Scientist: The target is a DUF2958 domain-containing protein from Bacteria, and the chain used here may be only one domain of it.
Target sequence: MKLLTKTLLNRFGAVGRQEESADPLVIAKFFNPTGAGTWYATEFDPDSKEFFGFVSIFGDHNDEWGYFSLAELESYQGKFGLGIERDLYFDEQRISEVVPGAKL
The binder is a 63-residue minibinder.
Starting design: MSLRERYARMSEEEVDEFIKGGEPSEEEAEVLLEFLRENPDHFEQNRRLRMLARRRLAEVRRQ

A model of the two together, with the target as the first chain:
């Protein structure tokens, strides 16, 4: 499935960098339908093609904020030939509302 | 002087500027985040500074 639509690209651009926010807005949620991993994207840089966001693989102490590239998400091949998917029912919301432990 | 002692003596504005443009080492960013969590009322905008520190730490680790 398409992870970064034109609508999302425009939305990331409109929101811009969120480095001054105590509770960043999550614009898109990506997940592995056949395994571990959820990516909560708050920013996208169209030049480097990298997201910034909160990465939760196992829901434990290894979950953390970081950069991840669009290419990494698009190239992943999981079980049954399924890749990373975008949560189509995800509405934009603050990180504290989605992942309370990520706010710290 | 320890990093924690240094951060305790810095103004909020100085810490803000250090995170954004001071090019902290991985250790400097890690200890700053720890200091902010241990001292949640030390700075007025403590939550914002924690988020800044997490971003800076992610940038340092990105290489």
């Amino acid at each position: 499935m398409k992870l970064l639509t034109k609508t999302l690209l425009n939305r990331f651009g409109a929101v811009g960098r969120q480095e001054e926010s105590a509770d960043p807005l999550v614009i898109a949620k990506f997940f592995n339908p056949t395994g571990a991993g959820t990516w909560y994207a708050t920013e996208f840089d169209p030049d480097s093609k990298e997201f910034f966001g909160f990465v939760s693989i196992f829901g434990d102490h290894n979950d953390e904020w970081g950069y991840f590239s669009l290419a990494e998400l698009e190239s992943y091949q999981g079980k049954f030939g399924l890749g990373i998917e975008r949560d189509l029912y995800f509405d934009e919301q603050r990180i504290s509302e989605v992942v309370p432990g990520a706010k710290l | 002087m320890s990093l924690r002692e240094r951060y305790a003596r810095m103004s909020e504005e100085e810490v803000d500027e250090f995170i954004k443009g001071g090019e902290p080492s991985e250790e400097e960013a890690e200890v700053l985040l720890e200091f902010l969590r241990e001292n949640p009322d030390h700075f007025e905008q403590n939550r914002r500074l924690r988020m800044l520190a997490r971003r800076r730490l992610a940038e340092v680790r990105r290489q």
What does the site on the target look like?

Colleague: It combines a loop, Arg17 to Pro24, with strand residues Glu43, Glu50, Phe52 and Glu64 to Tyr67, plus a few residues near the chain's end, including Lys103 and Leu104. Much of it is acidic: Glu19, Glu20, Asp23, Glu43, Glu50 and Glu64. Among those charges sit Trp65, Tyr67, Phe52 and Pro24, which offer greasier or aromatic surface. The binder faces it mostly with its helix 4, which runs through positions 48 to 62, while Lys20 reaches in from helix 2. Every verdict on binding here is derived from scoring the interfaces of predicted structures, so nothing is measured.

Scientist: The first design carries two mutations in the binder's helix 4, M51L and E59I. How does it compare with the starting design?

Colleague: The pair is predicted to be strongly deleterious, so the starting design remains the baseline. There, Met51 sits against the target's Pro24 and Trp65, while Glu59 forms a salt bridge with Arg17 and a hydrogen bond with Tyr67. The double mutant has no reliable predicted pose, so its new contacts can't be read. Isoleucine can't make Glu59's polar contacts, which may contribute, but the pair doesn't show which mutation does the harm.

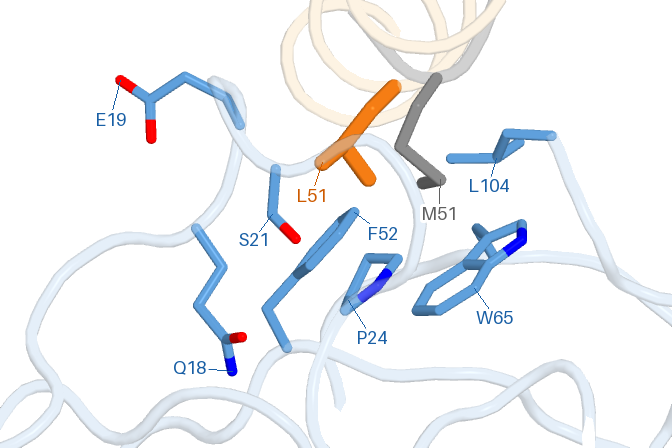
Close-up of M51L, with the old side chain in gray, the new one in orange and target residues, including Pro24 and Trp65, in blue. Dashes in these pictures mark polar contacts in a single prediction; some don't hold up in repeat predictions, and the text doesn't count them.

Scientist: Next is K20Y, in the binder's helix 2. What happens when that lysine becomes a tyrosine?

Colleague: K20Y is predicted to be neutral, and the baseline keeps Lys20. The lysine makes a salt bridge with the target's Glu20. Tyr20 instead hydrogen-bonds to the neighboring Glu19 and rests against it. One plausible reading is that a polar contact with one glutamate roughly makes up for the lost charge pairing with the other.

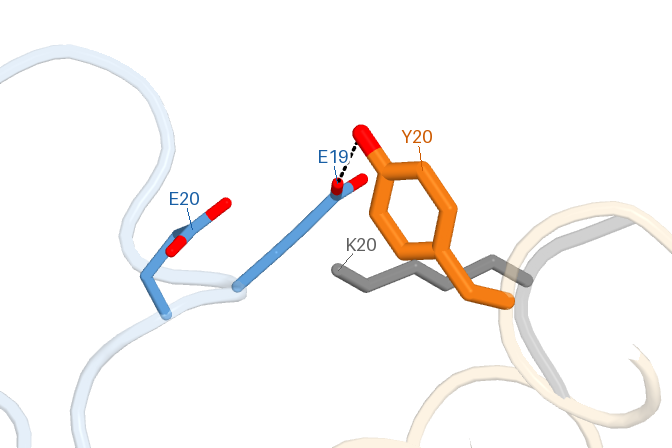
Close-up of K20Y with the target's Glu19 and Glu20.

Scientist: D16Y is also in helix 2. Does a tyrosine do anything there?

Colleague: It is predicted to strengthen binding, by a clear margin, and D16Y joins the baseline. Asp16 has no steady contact with the target, whereas Tyr16 hydrogen-bonds to the target's Glu20 and packs against it. Elsewhere, Lys20 gains a salt bridge with Glu19, and Arg47 gains contacts with Ala22 and Asp23, though Glu59 loses its salt bridge with Arg17. A likely reason is that the mutation removes a negative charge near an acidic patch and adds a side chain able to hydrogen-bond there.

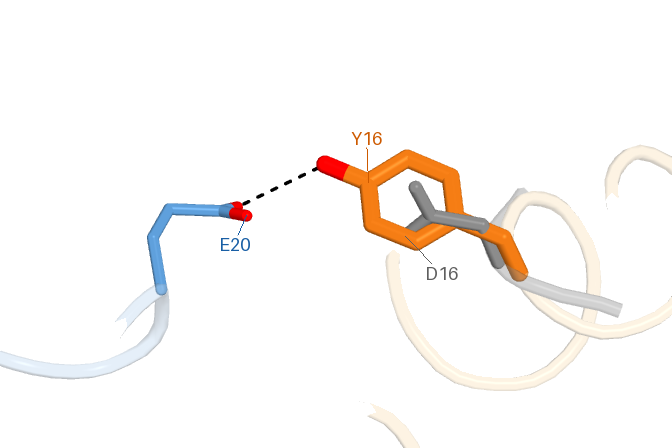
Close-up of D16Y with the target's Glu20.

Scientist: Now R54H, in helix 4. What does the arginine do before it is replaced?

Colleague: The design with R54H is predicted to bind much more tightly, and it becomes the baseline. Yet Arg54 looks busy: it has a salt bridge with the target's Glu64, a hydrogen bond to the backbone of Lys103, and contact with Lys103 and Trp65. His54 keeps only the contact with Trp65. Ala58 gains contact with Gly66, and Arg47 loses its contact with Asp23. The contacts alone don't explain so large a gain. Perhaps a compact ring suits the space beside Trp65 better than a long, charged chain.

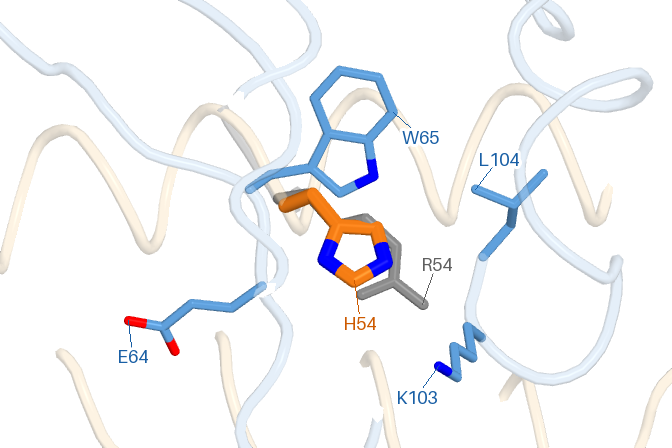
Close-up of R54H with the target's Glu64, Trp65, Lys103 and Leu104.

Scientist: The next design changes two arginines of helix 4 together, R48Y and R50M. What is the prediction?

Colleague: Together they are predicted to weaken binding severely, so neither is kept. In the baseline, Arg48 forms a salt bridge with the target's Glu20 and packs against it, and Arg50 hydrogen-bonds to the backbone of Leu104. The variant has no trustworthy pose to compare. Losing two positive charges beside an acidic site is a reasonable suspect, but the two effects can't be separated here.

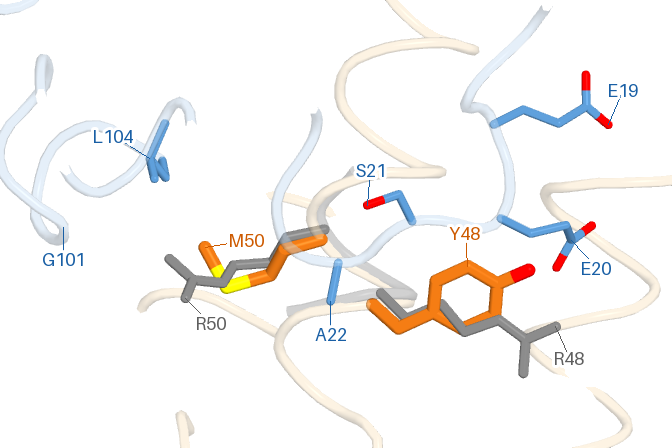
Close-up of R48Y and R50M, laid onto the earlier design's pose, with target residues including Glu20, Ala22 and Leu104.

Scientist: And R48M by itself?

Colleague: R48M is predicted to be deleterious, though less drastically than that pair, and Arg48 stays. Met48 still packs against the target's Glu20 but can't form the salt bridge. Ala58 also loses its contact with Gly66. The inference is that Arg48's charge matters here, since contact with Glu20 survives without it.

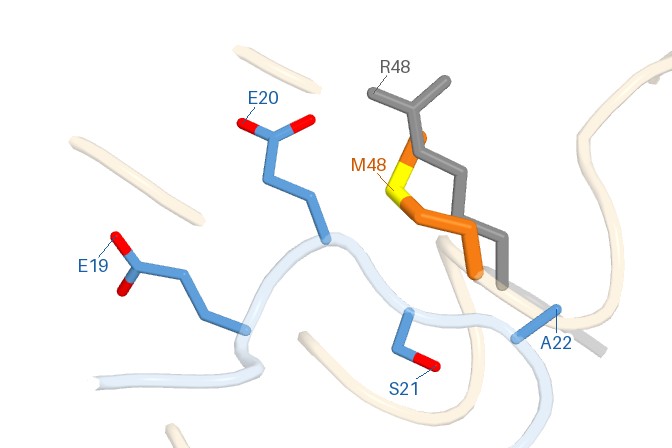
Close-up of R48M with the target's Glu19, Glu20, Ser21 and Ala22.

Scientist: What about L52Y, still in helix 4? Tyrosine could reach further than leucine.

Colleague: It does reach further, but the design is predicted to bind far more weakly, and the baseline keeps Leu52. The leucine packs against the target's Glu19, while Tyr52 touches both Glu19 and Glu20. Meanwhile, Lys20 loses its salt bridge with Glu19. Tyrosine's extra bulk may be poorly accommodated at this position, even though it touches more of the target.

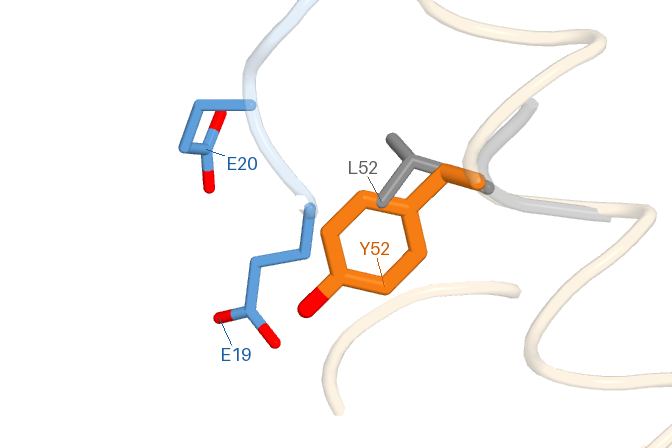
Close-up of L52Y with the target's Glu19 and Glu20.

Scientist: M51L now appears without E59I. How does it do alone?

Colleague: Alone, M51L is predicted to be highly deleterious, and Met51 is retained. Both side chains pack against the same target residues: Ala22, Pro24 and Trp65. The only listed loss is Ala58's contact with Gly66. The contacts therefore don't account for the size of the drop. Leucine is branched and methionine is not, so a difference in fit is possible, but that is only a guess.

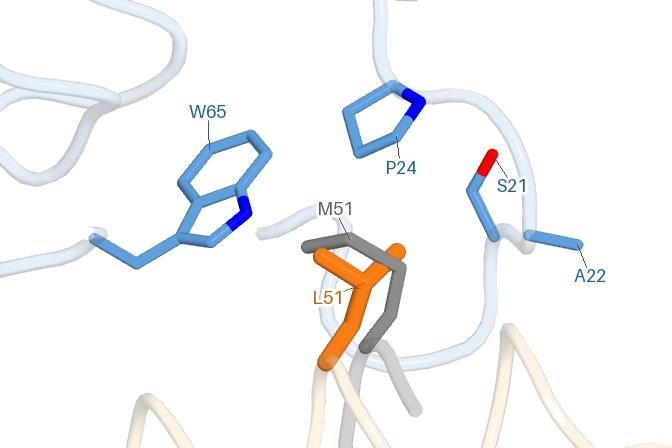
Close-up of M51L with the target's Ser21, Ala22, Pro24 and Trp65.

Scientist: M51R puts a charge at that same position. Does that help, given all the acid nearby?

Colleague: No, M51R is predicted to weaken binding by a large amount, so the baseline is unchanged. Arg51 hydrogen-bonds to the backbone of the target's Ser21 and packs against Pro24, Phe52 and Trp65, but it gives up Ala22. Around it, His54 and Arg55 pick up contacts with Glu64 and Tyr67, while Arg47, Arg55 and Ala58 lose others. The likely problem is a charged group placed among mostly nonpolar neighbors.

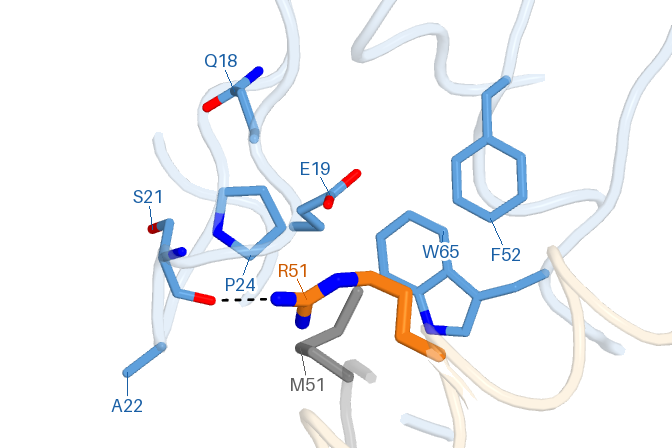
Close-up of M51R with target residues including Ser21, Pro24, Phe52 and Trp65.

Scientist: Then there is A58P, further along helix 4. What does the alanine do there?

Colleague: Ala58 is a small residue resting against the target's Gly66 and Tyr67. Replacing it is predicted to be severely deleterious, and alanine stays. The variant gives no dependable pose, so there are no new contacts to compare. Proline commonly disrupts helices, which probably matters in the helix that carries most of the interface.

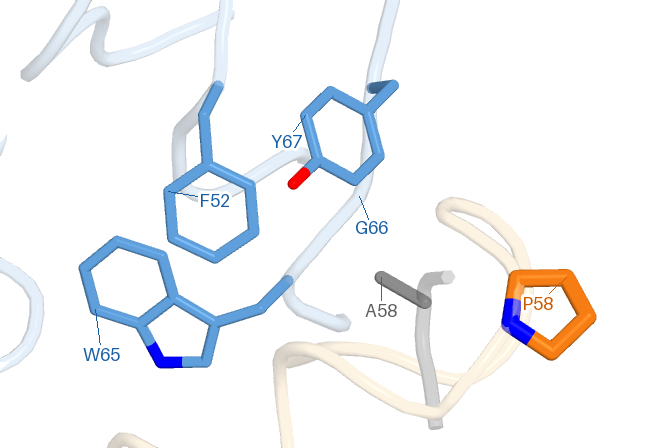
Close-up of A58P, laid onto the earlier design's pose, with the target's Phe52, Trp65, Gly66 and Tyr67.

Scientist: The next design pairs G22A, in a binder loop, with A53V, in helix 4. Do these touch the target?

Colleague: Neither does, before or after, yet the pair is predicted to be beneficial, and both mutations enter the baseline. The changes at the interface are indirect: the binder's Arg48 gains contact with the target's Ala22, and Glu59 loses its hydrogen bond with Tyr67. Those shifts don't clearly explain the gain. The mutations may act through the binder's own fold, but which one matters, or whether both do, is unknown.

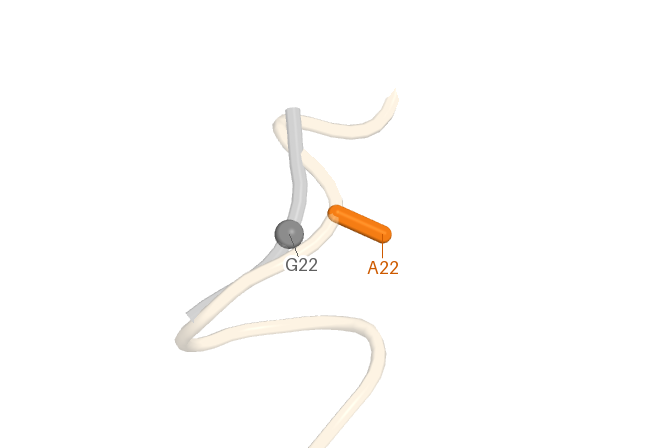
Close-up of G22A, with no target residue close enough to be drawn.

Scientist: Now R61E and R62H, a pair near the end of helix 4. What changes?

Colleague: The pair is predicted to weaken binding greatly, so both arginines remain. Arg61 forms a salt bridge with the target's Glu64, whereas Glu61 places a like charge near it. Arg62 has a salt bridge with Glu50 and packs against Tyr67; His62 keeps the packing but has only a hydrogen bond to Glu50. Tyr16 also loses its packing on Glu20. Repulsion between Glu61 and Glu64 is a plausible contributor, though the pair doesn't isolate it.

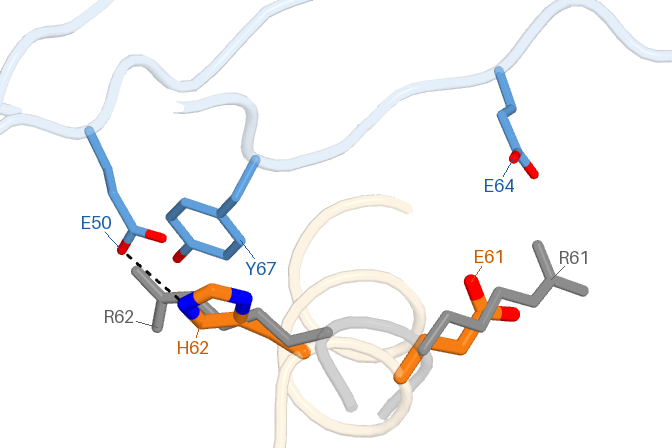
Close-up of R62H and R61E with the target's Glu50, Glu64 and Tyr67.

Scientist: M51L returns, this time on a baseline that includes D16Y, R54H, G22A and A53V. Does the new background change the verdict?

Colleague: It doesn't: M51L is again predicted to be strongly deleterious, and Met51 stays. Leu51 keeps the contacts with the target's Ala22, Pro24 and Trp65. Leu52 and Arg55 even gain contacts with Glu19, including a salt bridge from Arg55. The contacts give no explanation for the loss, so a subtle difference in fit remains only a possibility.

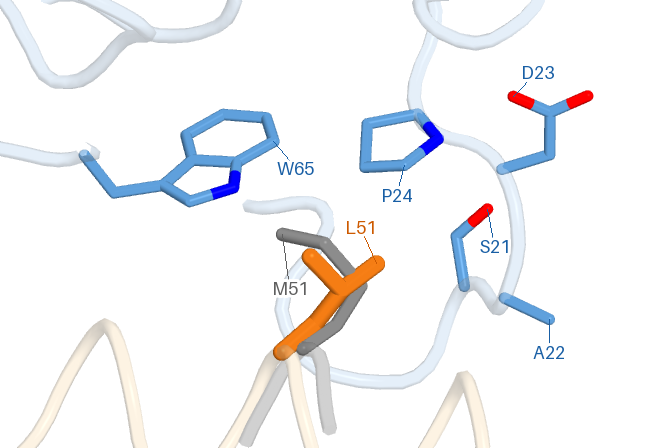
Close-up of M51L with the target's Ser21, Ala22, Asp23, Pro24 and Trp65.

Scientist: H54Y replaces the histidine brought in by R54H. Would a larger aromatic ring work as well?

Colleague: The design with H54Y is predicted to bind more weakly, and the baseline keeps His54. Tyr54 still packs against the target's Trp65 and adds contact with Leu104. Being aromatic is evidently not enough at this position. The smaller ring may simply fit better.

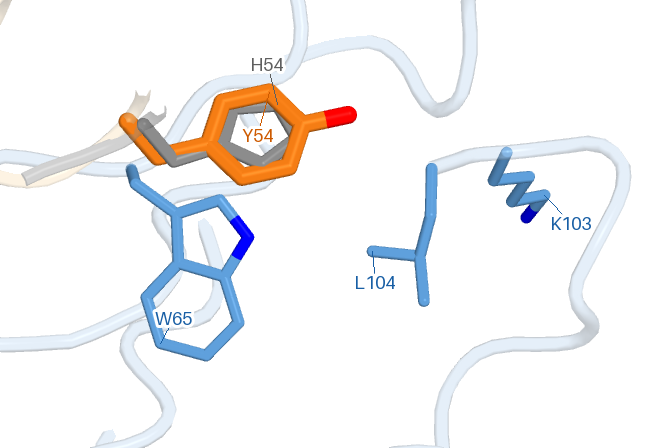
Close-up of H54Y with the target's Trp65, Lys103 and Leu104.

Scientist: R47E reverses a charge at the start of the interface helix. How costly is that?

Colleague: R47E is predicted to be neutral, and the baseline retains Arg47. That arginine has a salt bridge with the target's Asp23, plus packing on Ala22 and a hydrogen bond to its backbone. Glu47 has little more than a glancing contact with Ala22. The inference is that Arg47's contacts, though numerous, add little to the predicted binding.

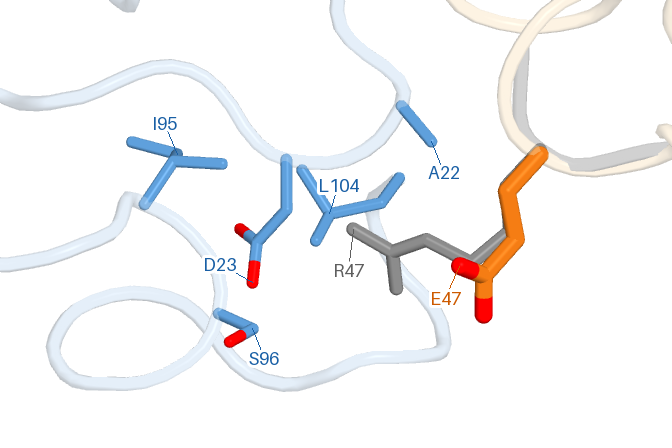
Close-up of R47E with target residues including Ala22 and Asp23.

Scientist: And R55M, in the middle of helix 4?

Colleague: It is predicted to be deleterious by a wide margin, so Arg55 stays. Met55 still packs against the target's Glu19 and Phe52, but the salt bridge with Glu43 is gone. Ala58 also loses contact with Gly66. Arg55 does sit near the like-charged Arg17, yet its pairing with Glu43 probably outweighs that.

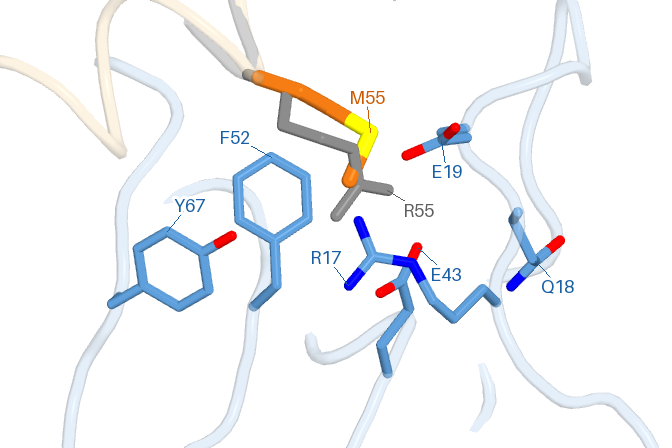
Close-up of R55M with target residues including Arg17, Glu19, Glu43 and Phe52.

Scientist: So which design is the overall best?

Colleague: The one combining D16Y, G22A, A53V and R54H, which is predicted to bind far more tightly than the starting design.
Final design: MSLRERYARMSEEEVYEFIKGAEPSEEEAEVLLEFLRENPDHFEQNRRLRMLVHRRLAEVRRQ

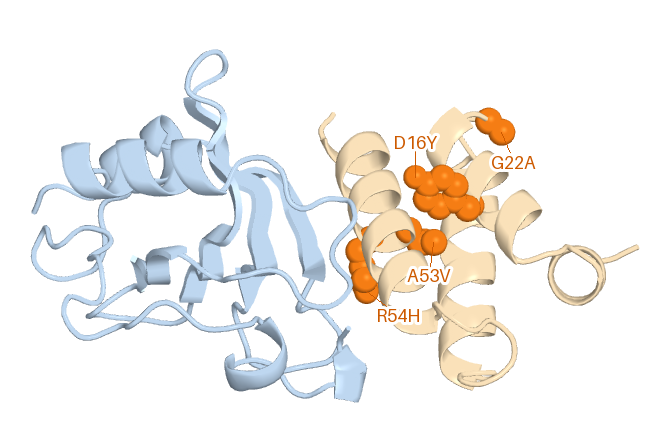
The whole final complex, with the target in pale blue, the binder in pale orange and the side chains that differ from the start as orange spheres.

Scientist: What does this target want from a binder?

Colleague: The predictions favor a helix that sets positive charges against the acidic patches and an uncharged side chain against the greasier surface. Arg48 and Arg55 are the best-supported charges, facing Glu20 and Glu43; methionine at either position keeps some packing but is predicted to weaken binding. Arg61 and Arg62 face Glu64 and Glu50 and look worth keeping, though they are tested only together. Arg50 and Glu59 are also changed only within pairs, so their individual value is unsettled.

Position 51 favors methionine over both leucine and arginine, and position 52 favors leucine over tyrosine. At position 54, histidine is preferred to arginine and tyrosine, so a modest ring beside Trp65 seems to suit. Position 58 favors a small alanine, and proline there is best avoided. In helix 2, Tyr16 is preferred to aspartate near Glu20, while position 20 tolerates lysine or tyrosine. Position 47 tolerates even a charge reversal.

More contacts don't guarantee a better prediction: L52Y and H54Y each touch more of the target and fare worse, while R54H touches less and fares much better. Residues away from the interface can matter too, as G22A and A53V suggest, though their separate contributions remain unknown.